Engineer: The target is a type II toxin-antitoxin system RelE/ParE family toxin from unclassified Roseomonas, possibly just one domain. Its site mixes charged side chains with aliphatic and aromatic ones. How does a nanobody cover the greasy parts while satisfying the polar ones?

Target: MRLVWSAEARQLLSEIRLFIAQDNPSAARATVAAIRATAELLLEYPEAGRAEAELGSRRLPVPRTPYRLHSEVRQDRIVILTVWHGARQWPPASS

Starting nanobody, numbered sequentially like the target: EVQLVESGGGLVQAGGSLRLSCVASGIIVSSSQIAWYRQPPGNERDWVATIFGGIAVYADSVKGRFTVSRDNAKNTLYLQMNSLEPEDTATYYCWDYSARIWGQGTLVTVSS

Backbone model:
Amino acid sequence: MRLVWSAEARQLLSEIRLFIAQDNPSAARATVAAIRATAELLLEYPEAGRAEAELGSRRLPVPRTPYRLHSEVRQDRIVILTVWHGARQWPPASS
Amino acid sequence: EVQLVESGGGLVQAGGSLRLSCVASGIIVSSSQIAWYRQPPGNERDWVATIFGGIAVYADSVKGRFTVSRDNAKNTLYLQMNSLEPEDTATYYCWDYSARIWGQGTLVTVSS
């Protein structure tokens, strides 16, 4: 079983790092490490996270971050399809 | 409920430009993670670009030529395509990660 990152997921991870590093380079490194470590858990626990209704894909939260992994188990690999922000950028405004 | 409607496709000469639109209803574009994908004739859908949290990312094959933007008042996502090449010929779709909804697609044909 191999872990594979889609092109989208790799680029999002890079942009997340750059975005956080503007304010806190140490936090940026820690966040990327947490995302990668969470993805590595899928090699031992491929069914971790919440199953999506229609497909064999899953959403797995990255601890202590607002990010989630979207993954899929294929024949001989686990594919990280995307990284997405679990908290919506649409909170109800106080207005 | 959730709908995504793509438009703006057409026939364009190599080197030309085109702007695609993805009009959303049932979701708010400014607070969603939405992507552009394309499906070349006879091939699988390929990722083109994604916007989330005010950040846009692009596939290497389109980086520097394509730009994603949005108009929050119209709840619309745009894909500006410049320096088009015949390899860009495909049906273009938008996709919302939360609702897991595709639009119906808009065809872009780039002729040499």
């Amino acid at each position: 079983m191999r872990l594979v990152w889609s092109a989208e997921a790799r680029q999002l991870l890079s942009e997340i790092r750059l975005f956080i590093a503007q304010d806190n380079p140490s936090a940026a490194r820690a966040t990327v490490a947490a995302i990668r470590a969470t993805a590595e858990l899928l090699l031992e626990y491929p069914e971790a996270g919440r199953a999506e209704a229609e497909l064999g894909s899953r959403r797995l939260p990255v601890p202590r971050t607002p990010y989630r992994l979207h993954s899929e188990v294929r024949q001989d690999r686990i594919v990280i399809l995307t990284v997405w922000h679990g908290a919506r950028q649409w909170p109800p405004a106080s207005s | 409920e959730v709908q995504l409607v793509e438009s703006g496709g057409g026939l364009v000469q190599a080197g030309g430009s085109l702007r695609l639109s993805c009009v959303a209803s049932g979701i708010i574009v400014s607070s969603s993670q939405i992507a552009w994908y394309r499906q070349p004739p006879g091939n699988e859908r390929d990722w083109v670009a994604t916007i989330f949290g005010g950040i846009a990312v692009y596939a290497d094959s389109v980086k520097g030529r394509f730009t994603v933007s949005r108009d929050n008042a119209k709840n619309t996502l745009y894909l500006q395509m410049n320096s088009l090449e015949p390899e860009d010929t495909a049906t273009y779709y938008c996709w919302d990660y939360s609702a897991r909804i595709w639009g119906q697609g808009t065809l872009v044909t780039v002729s040499s």

Analyst: At the start, binder CDR2 and framework residues lie against a target helix running past E8, Q11, E15 and F19, while binder Q33 hydrogen-bonds to the strand at target T82 and V83. All structures and binding outcomes here are computed, not measured. Each mutant is built on and compared with the reference, the best design so far.

Engineer: Is Y97H, in CDR3, an upgrade?

Analyst: No, it's a predicted sideways move. Histidine keeps tyrosine's hydrogen bond to target E8 and its packing on T82, giving up only the packing on E8.

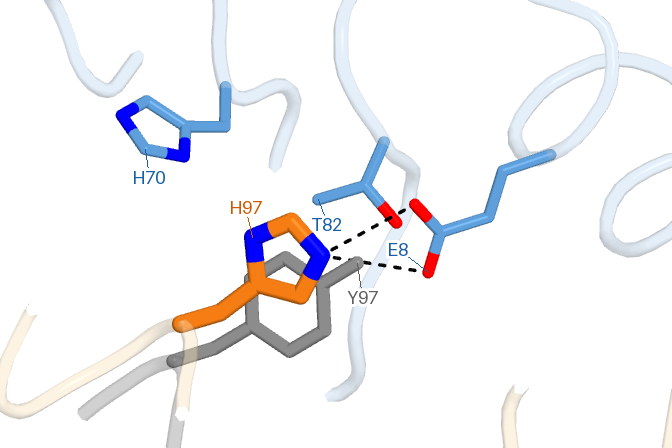
Y97H near target E8, H70 and T82, with the old side chain gray, the new orange and target residues blue. Throughout, dashed lines are the polar contacts of just the one model drawn; only those that persist from model to model count as bonds in the text.

Engineer: Summarise the consequence of F52I/I55V in CDR2.

Analyst: Reduced predicted binding, with no reliable pose. Binder F52 rests on target H85, and I55 on E15 and F19. Smaller side chains may fall short, though either mutation could be responsible.

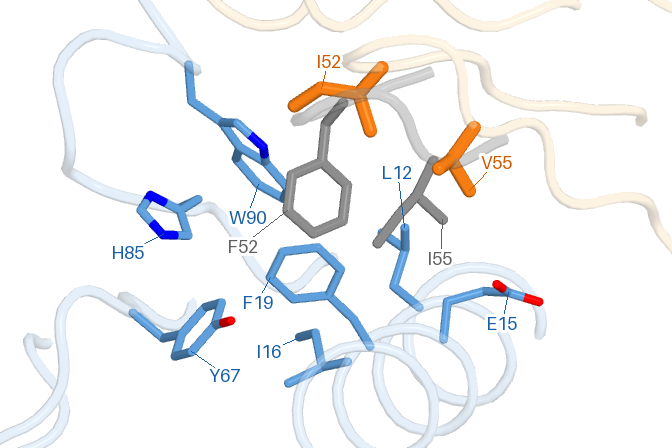
F52I/I55V near target E15, F19 and H85.

Engineer: Does S30G/T50G/Y97P/S98N bring stronger binding?

Analyst: No, predicted binding weakens greatly, and the placement is uncertain. Binder S30 only grazes target Q89, but T50 and Y97 hydrogen-bond to target E8, and S98 to R88. Removing both hydroxyls from E8 is one plausible cause.

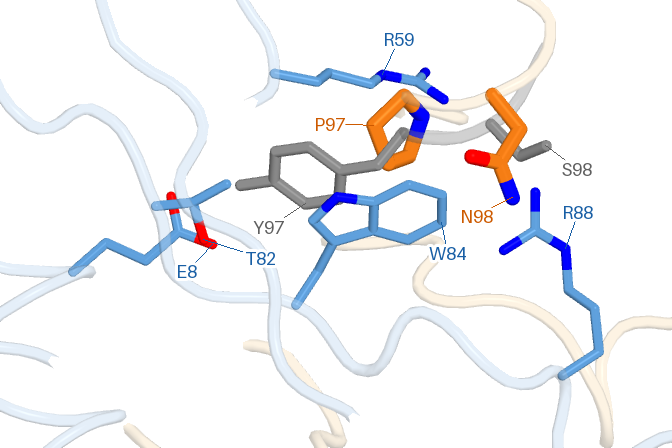
Y97P/S98N near target E8 and R88, with the mutant laid onto the reference pose.

Engineer: Is G53S/R100I an upgrade?

Analyst: No, it's a predicted downgrade, without a trustworthy pose. Binder G53 has no steady contact, whereas R100 hydrogen-bonds to target H70. Isoleucine cannot do that, but the serine might also contribute.

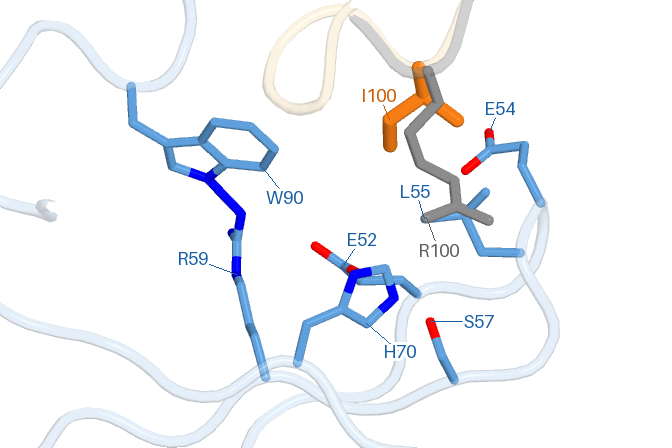
R100I near target E54 and H70.

Engineer: What does T50Y do?

Analyst: Predicted binding falls sharply, and no convincing pose emerges. Tyrosine still has a hydroxyl, but its ring probably cannot fit where threonine bonds to target E8.

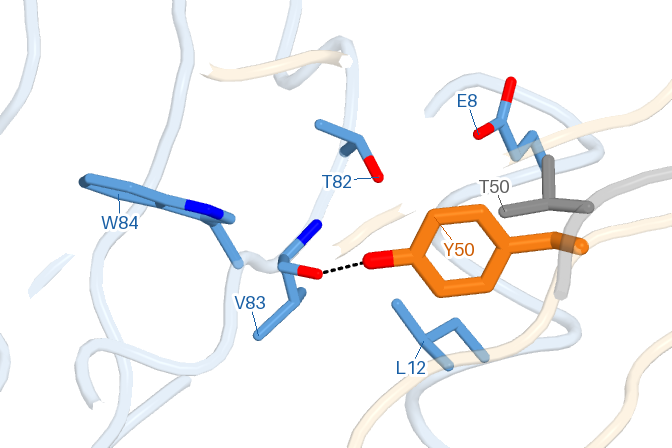
T50Y near target E8, L12 and W84.

Engineer: Does S98I strengthen binding?

Analyst: No, it weakens in the prediction, leaving the pose unresolved. Isoleucine cannot make serine's hydrogen bond to target R88, and its branching near the backbone may fit poorly.

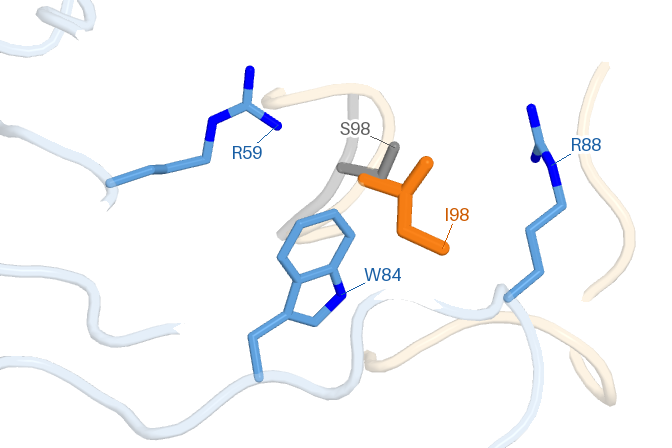
S98I near target W84 and R88.

Engineer: Is F52M/G54P an upgrade?

Analyst: Yes, a predicted upgrade, and the new reference. Methionine keeps the contact with target H85 and adds I16, while proline packs on target F19 where glycine had no steady contact. Binder Y97 stops packing on target E8. A flexible chain and a rigid ring seem to suit this hydrophobic patch, though their contributions aren't separated.

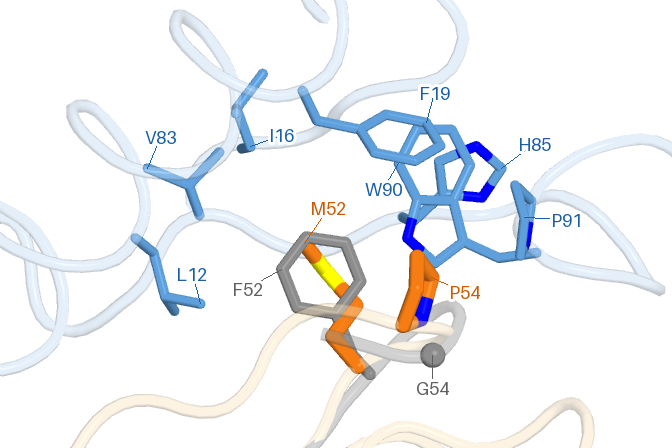
F52M/G54P near target I16, F19 and H85.

Engineer: Summarise M52Y.

Analyst: Reduced modelled binding. Tyrosine hydrogen-bonds to the backbone of target H85 and packs on H85 and W90, but leaves I16. Binder S31 gains target Q89 while V57 loses E15, suggesting that the ring costs some grip on the helix.

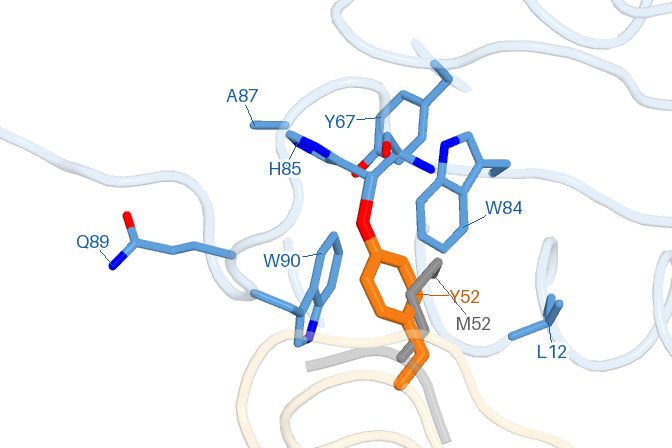
M52Y near target H85 and W90.

Engineer: Does Y97H strengthen binding on this reference?

Analyst: Yes, stronger binding is predicted, so it is carried forward. Tyrosine's hydrogen bond to target E8 and its backbone bond to R59 disappear. Histidine keeps the packing on T82 and W84 and adds H70, and binder W47 gains target Q11. This mutation tied earlier, so its value apparently depends on the CDR2 that accompanies it.

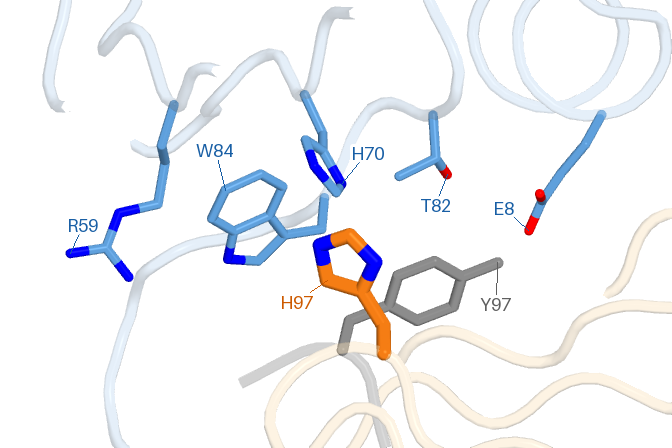
Y97H near target E8, H70, T82 and W84.

Engineer: Is S31E, in CDR1, an upgrade?

Analyst: No, a sideways move in the prediction. Neither side chain touches the target consistently.

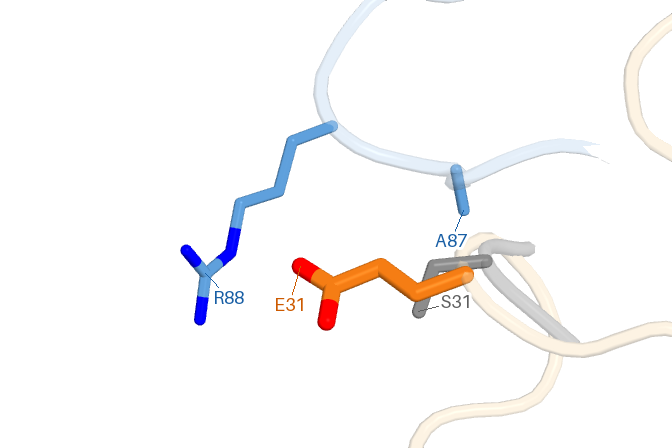
S31E near target A87 and R88.

Engineer: What follows from T50R?

Analyst: Greatly reduced predicted binding, with no dependable pose. Threonine both bonds to and packs on target E8. Arginine complements that charge but, like tyrosine, is probably too large.

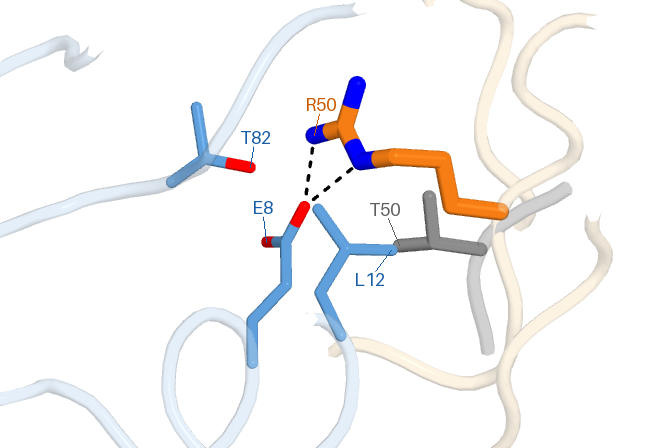
T50R near target E8, L12 and T82.

Engineer: Does T50V/G53P/P54N/V57T bind more strongly?

Analyst: No, modelled binding weakens. Valine packs on target E8 and L12 but cannot hydrogen-bond, and binder Y37 and H97 bond to E8 instead. Asparagine keeps target F19 but loses W90 and P91. Binder P53 merely brushes W90, and T57 retains valine's contacts. Binder M52 also loses target I16, and H97 loses H70. Thinner packing may explain it, but no single mutation can be blamed.

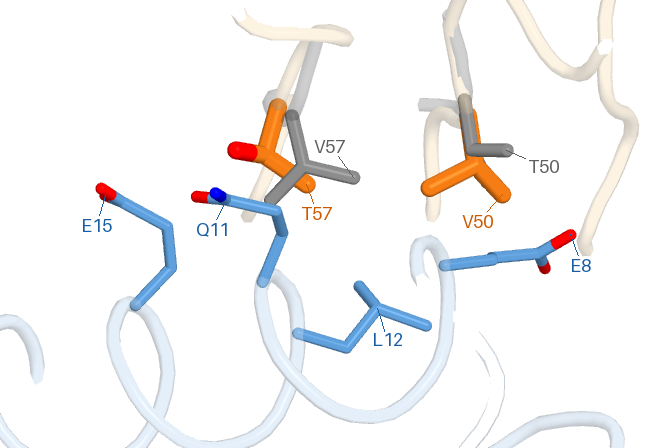
T50V/V57T near target E8, Q11, L12 and E15.

Engineer: Is I28T an upgrade?

Analyst: No, it's predicted to be level. This CDR1 position has no steady target contact before or after.

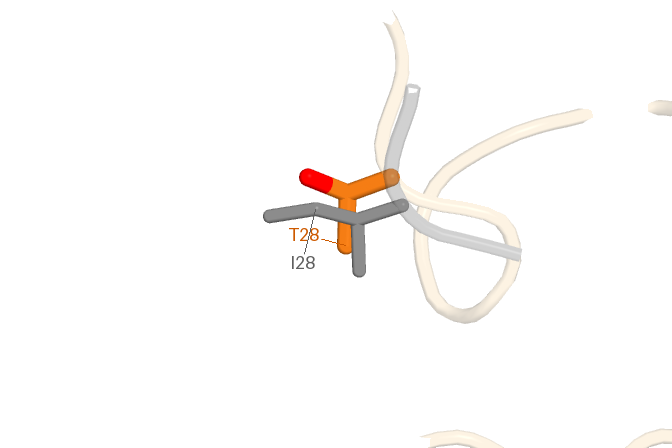
I28T, with no target residue close enough to draw.

Engineer: Summarise M52F/H97M.

Analyst: Reduced computed binding. In this reference, binder M52 spans target L12, I16, W84, H85 and W90, whereas phenylalanine reaches only Y67 and H85. Binder M97 keeps target H70 and gains a backbone bond to R59, but drops T82 and W84. Binder P54 loses target W90 too. Lost packing at either mutated position could account for it.

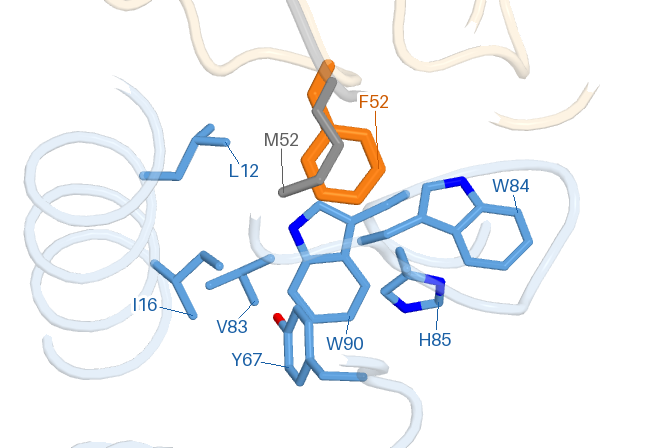
M52F near target L12, I16, Y67 and H85.

Engineer: Does S31T/I34L/M52F/H97Y strengthen binding?

Analyst: No, binding is expected to weaken. Binder T31 just grazes target R88, and position 34 stays out of contact. Phenylalanine meets target I16, Y67 and H85 but misses L12, W84 and W90. Tyrosine trades target H70 and W84 for E8. Binder P54 loses target W90, and R100 loses its salt bridge to target E54. Reversing earlier accepted mutations is the likely cost.

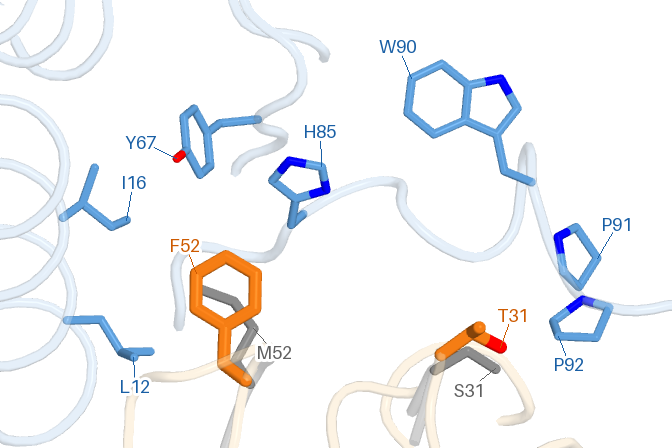
S31T/M52F near target I16, Y67, H85 and W90.

Engineer: Is A56T/S98L an upgrade?

Analyst: No, a predicted tie. Position 56 skims target E15 either way. Leucine packs on target W84, where serine now has no steady contact. Unlike isoleucine earlier, it seems tolerated, perhaps because it branches further out or because there is no longer a hydrogen bond to lose.

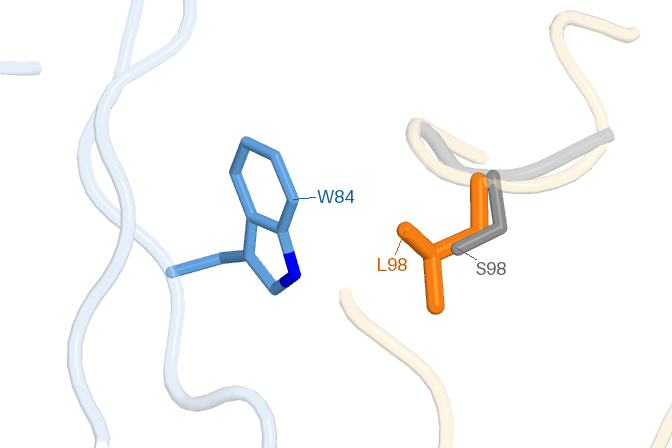
S98L beside target W84.

Engineer: And the consequence of A56T alone?

Analyst: Unaltered predicted binding. Threonine hardly reaches target E15, like alanine. Binder P54 loses target W90 and H97 loses T82, with no evident cost.

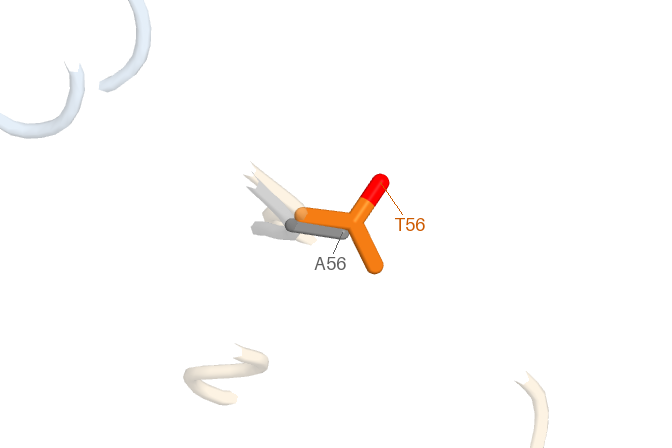
A56T, with no target residue close enough to draw.

Engineer: Does S31E/A56T/A59I/S98L bring stronger binding?

Analyst: Yes, predicted binding strengthens, making this the reference. Binder E31 now packs on the oppositely charged target R88, and L98 on W84. Binder T56 remains marginal, and position 59 has no steady contact before or after. S31E and A56T/S98L each tied, and A59I has no separate test, so the gain belongs to the set, and the contacts don't fully explain it.

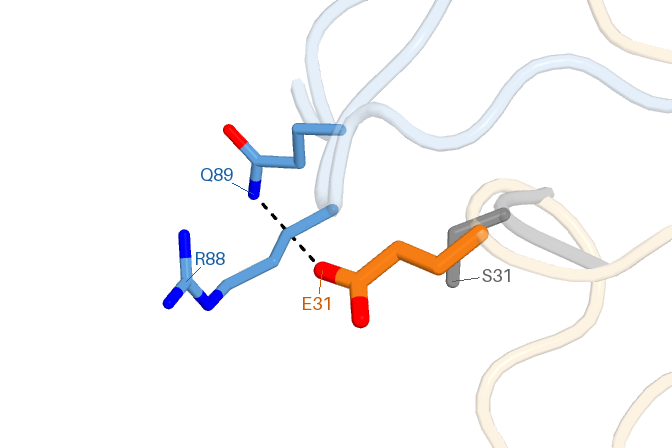
S31E near target R88 and Q89.

Engineer: Is G53L an upgrade?

Analyst: No, a predicted downgrade. Glycine lightly touches target W90, leucine finds no steady contact, and binder M52 and P54 both lose W90. The loop may need glycine's small size or backbone freedom.

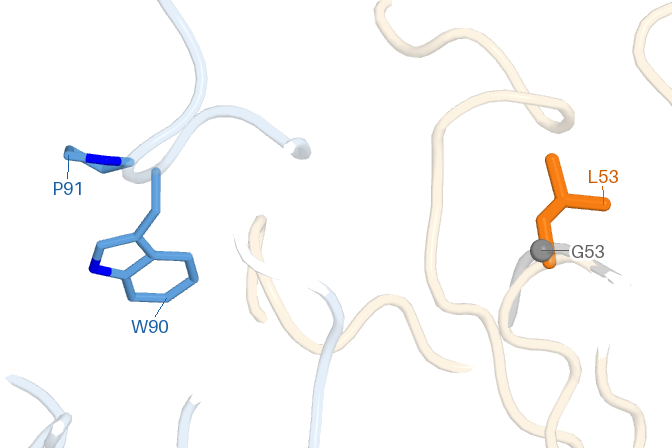
G53L near target W90 and P91.

Engineer: Which design comes out best?

Analyst: The one carrying S31E/F52M/G54P/A56T/A59I/Y97H/S98L. Its predicted binding is far better than the start's, with moderate confidence in the interface.

Final nanobody: EVQLVESGGGLVQAGGSLRLSCVASGIIVSESQIAWYRQPPGNERDWVATIMGPITVYIDSVKGRFTVSRDNAKNTLYLQMNSLEPEDTATYYCWDHLARIWGQGTLVTVSS

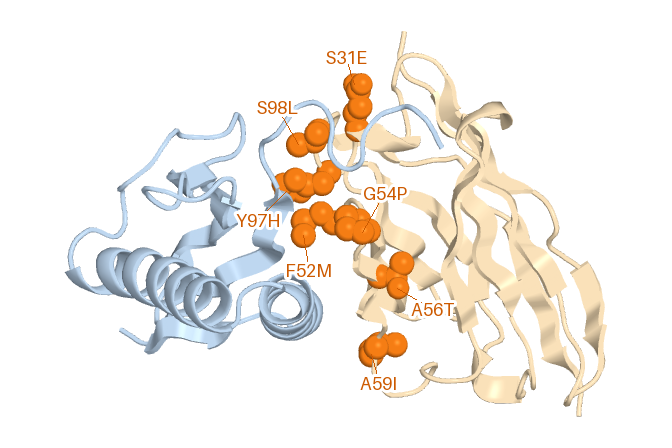
The final complex, target pale blue and binder pale orange, with side chains that differ from the start as orange spheres.

Engineer: So what does this target want from a binder?

Analyst: The predictions favor a snug hydrophobic CDR2. Flexible M52 reaches target L12, I16, W84, H85 and W90. Binder P54 and I55 cover target F19 and W90, V57 lies along the helix, and framework W47 packs on target A7, E8 and Q11.

Polar contacts frame that patch: small binder T50 bonds to target E8, Q33 to T82 and the V83 backbone, D60 and K63 to Q11, and R100 pairs with target E54. Histidine at binder 97, against target T82, is favored once M52 and P54 are present. Binder E31 and L98 help only as part of a combination.

The predictions argue against bulk at binder 50, aromatic rings at 52, replacing G53, and isoleucine at 98, at least in the starting design. An added hydrogen bond doesn't reliably make up for lost packing here.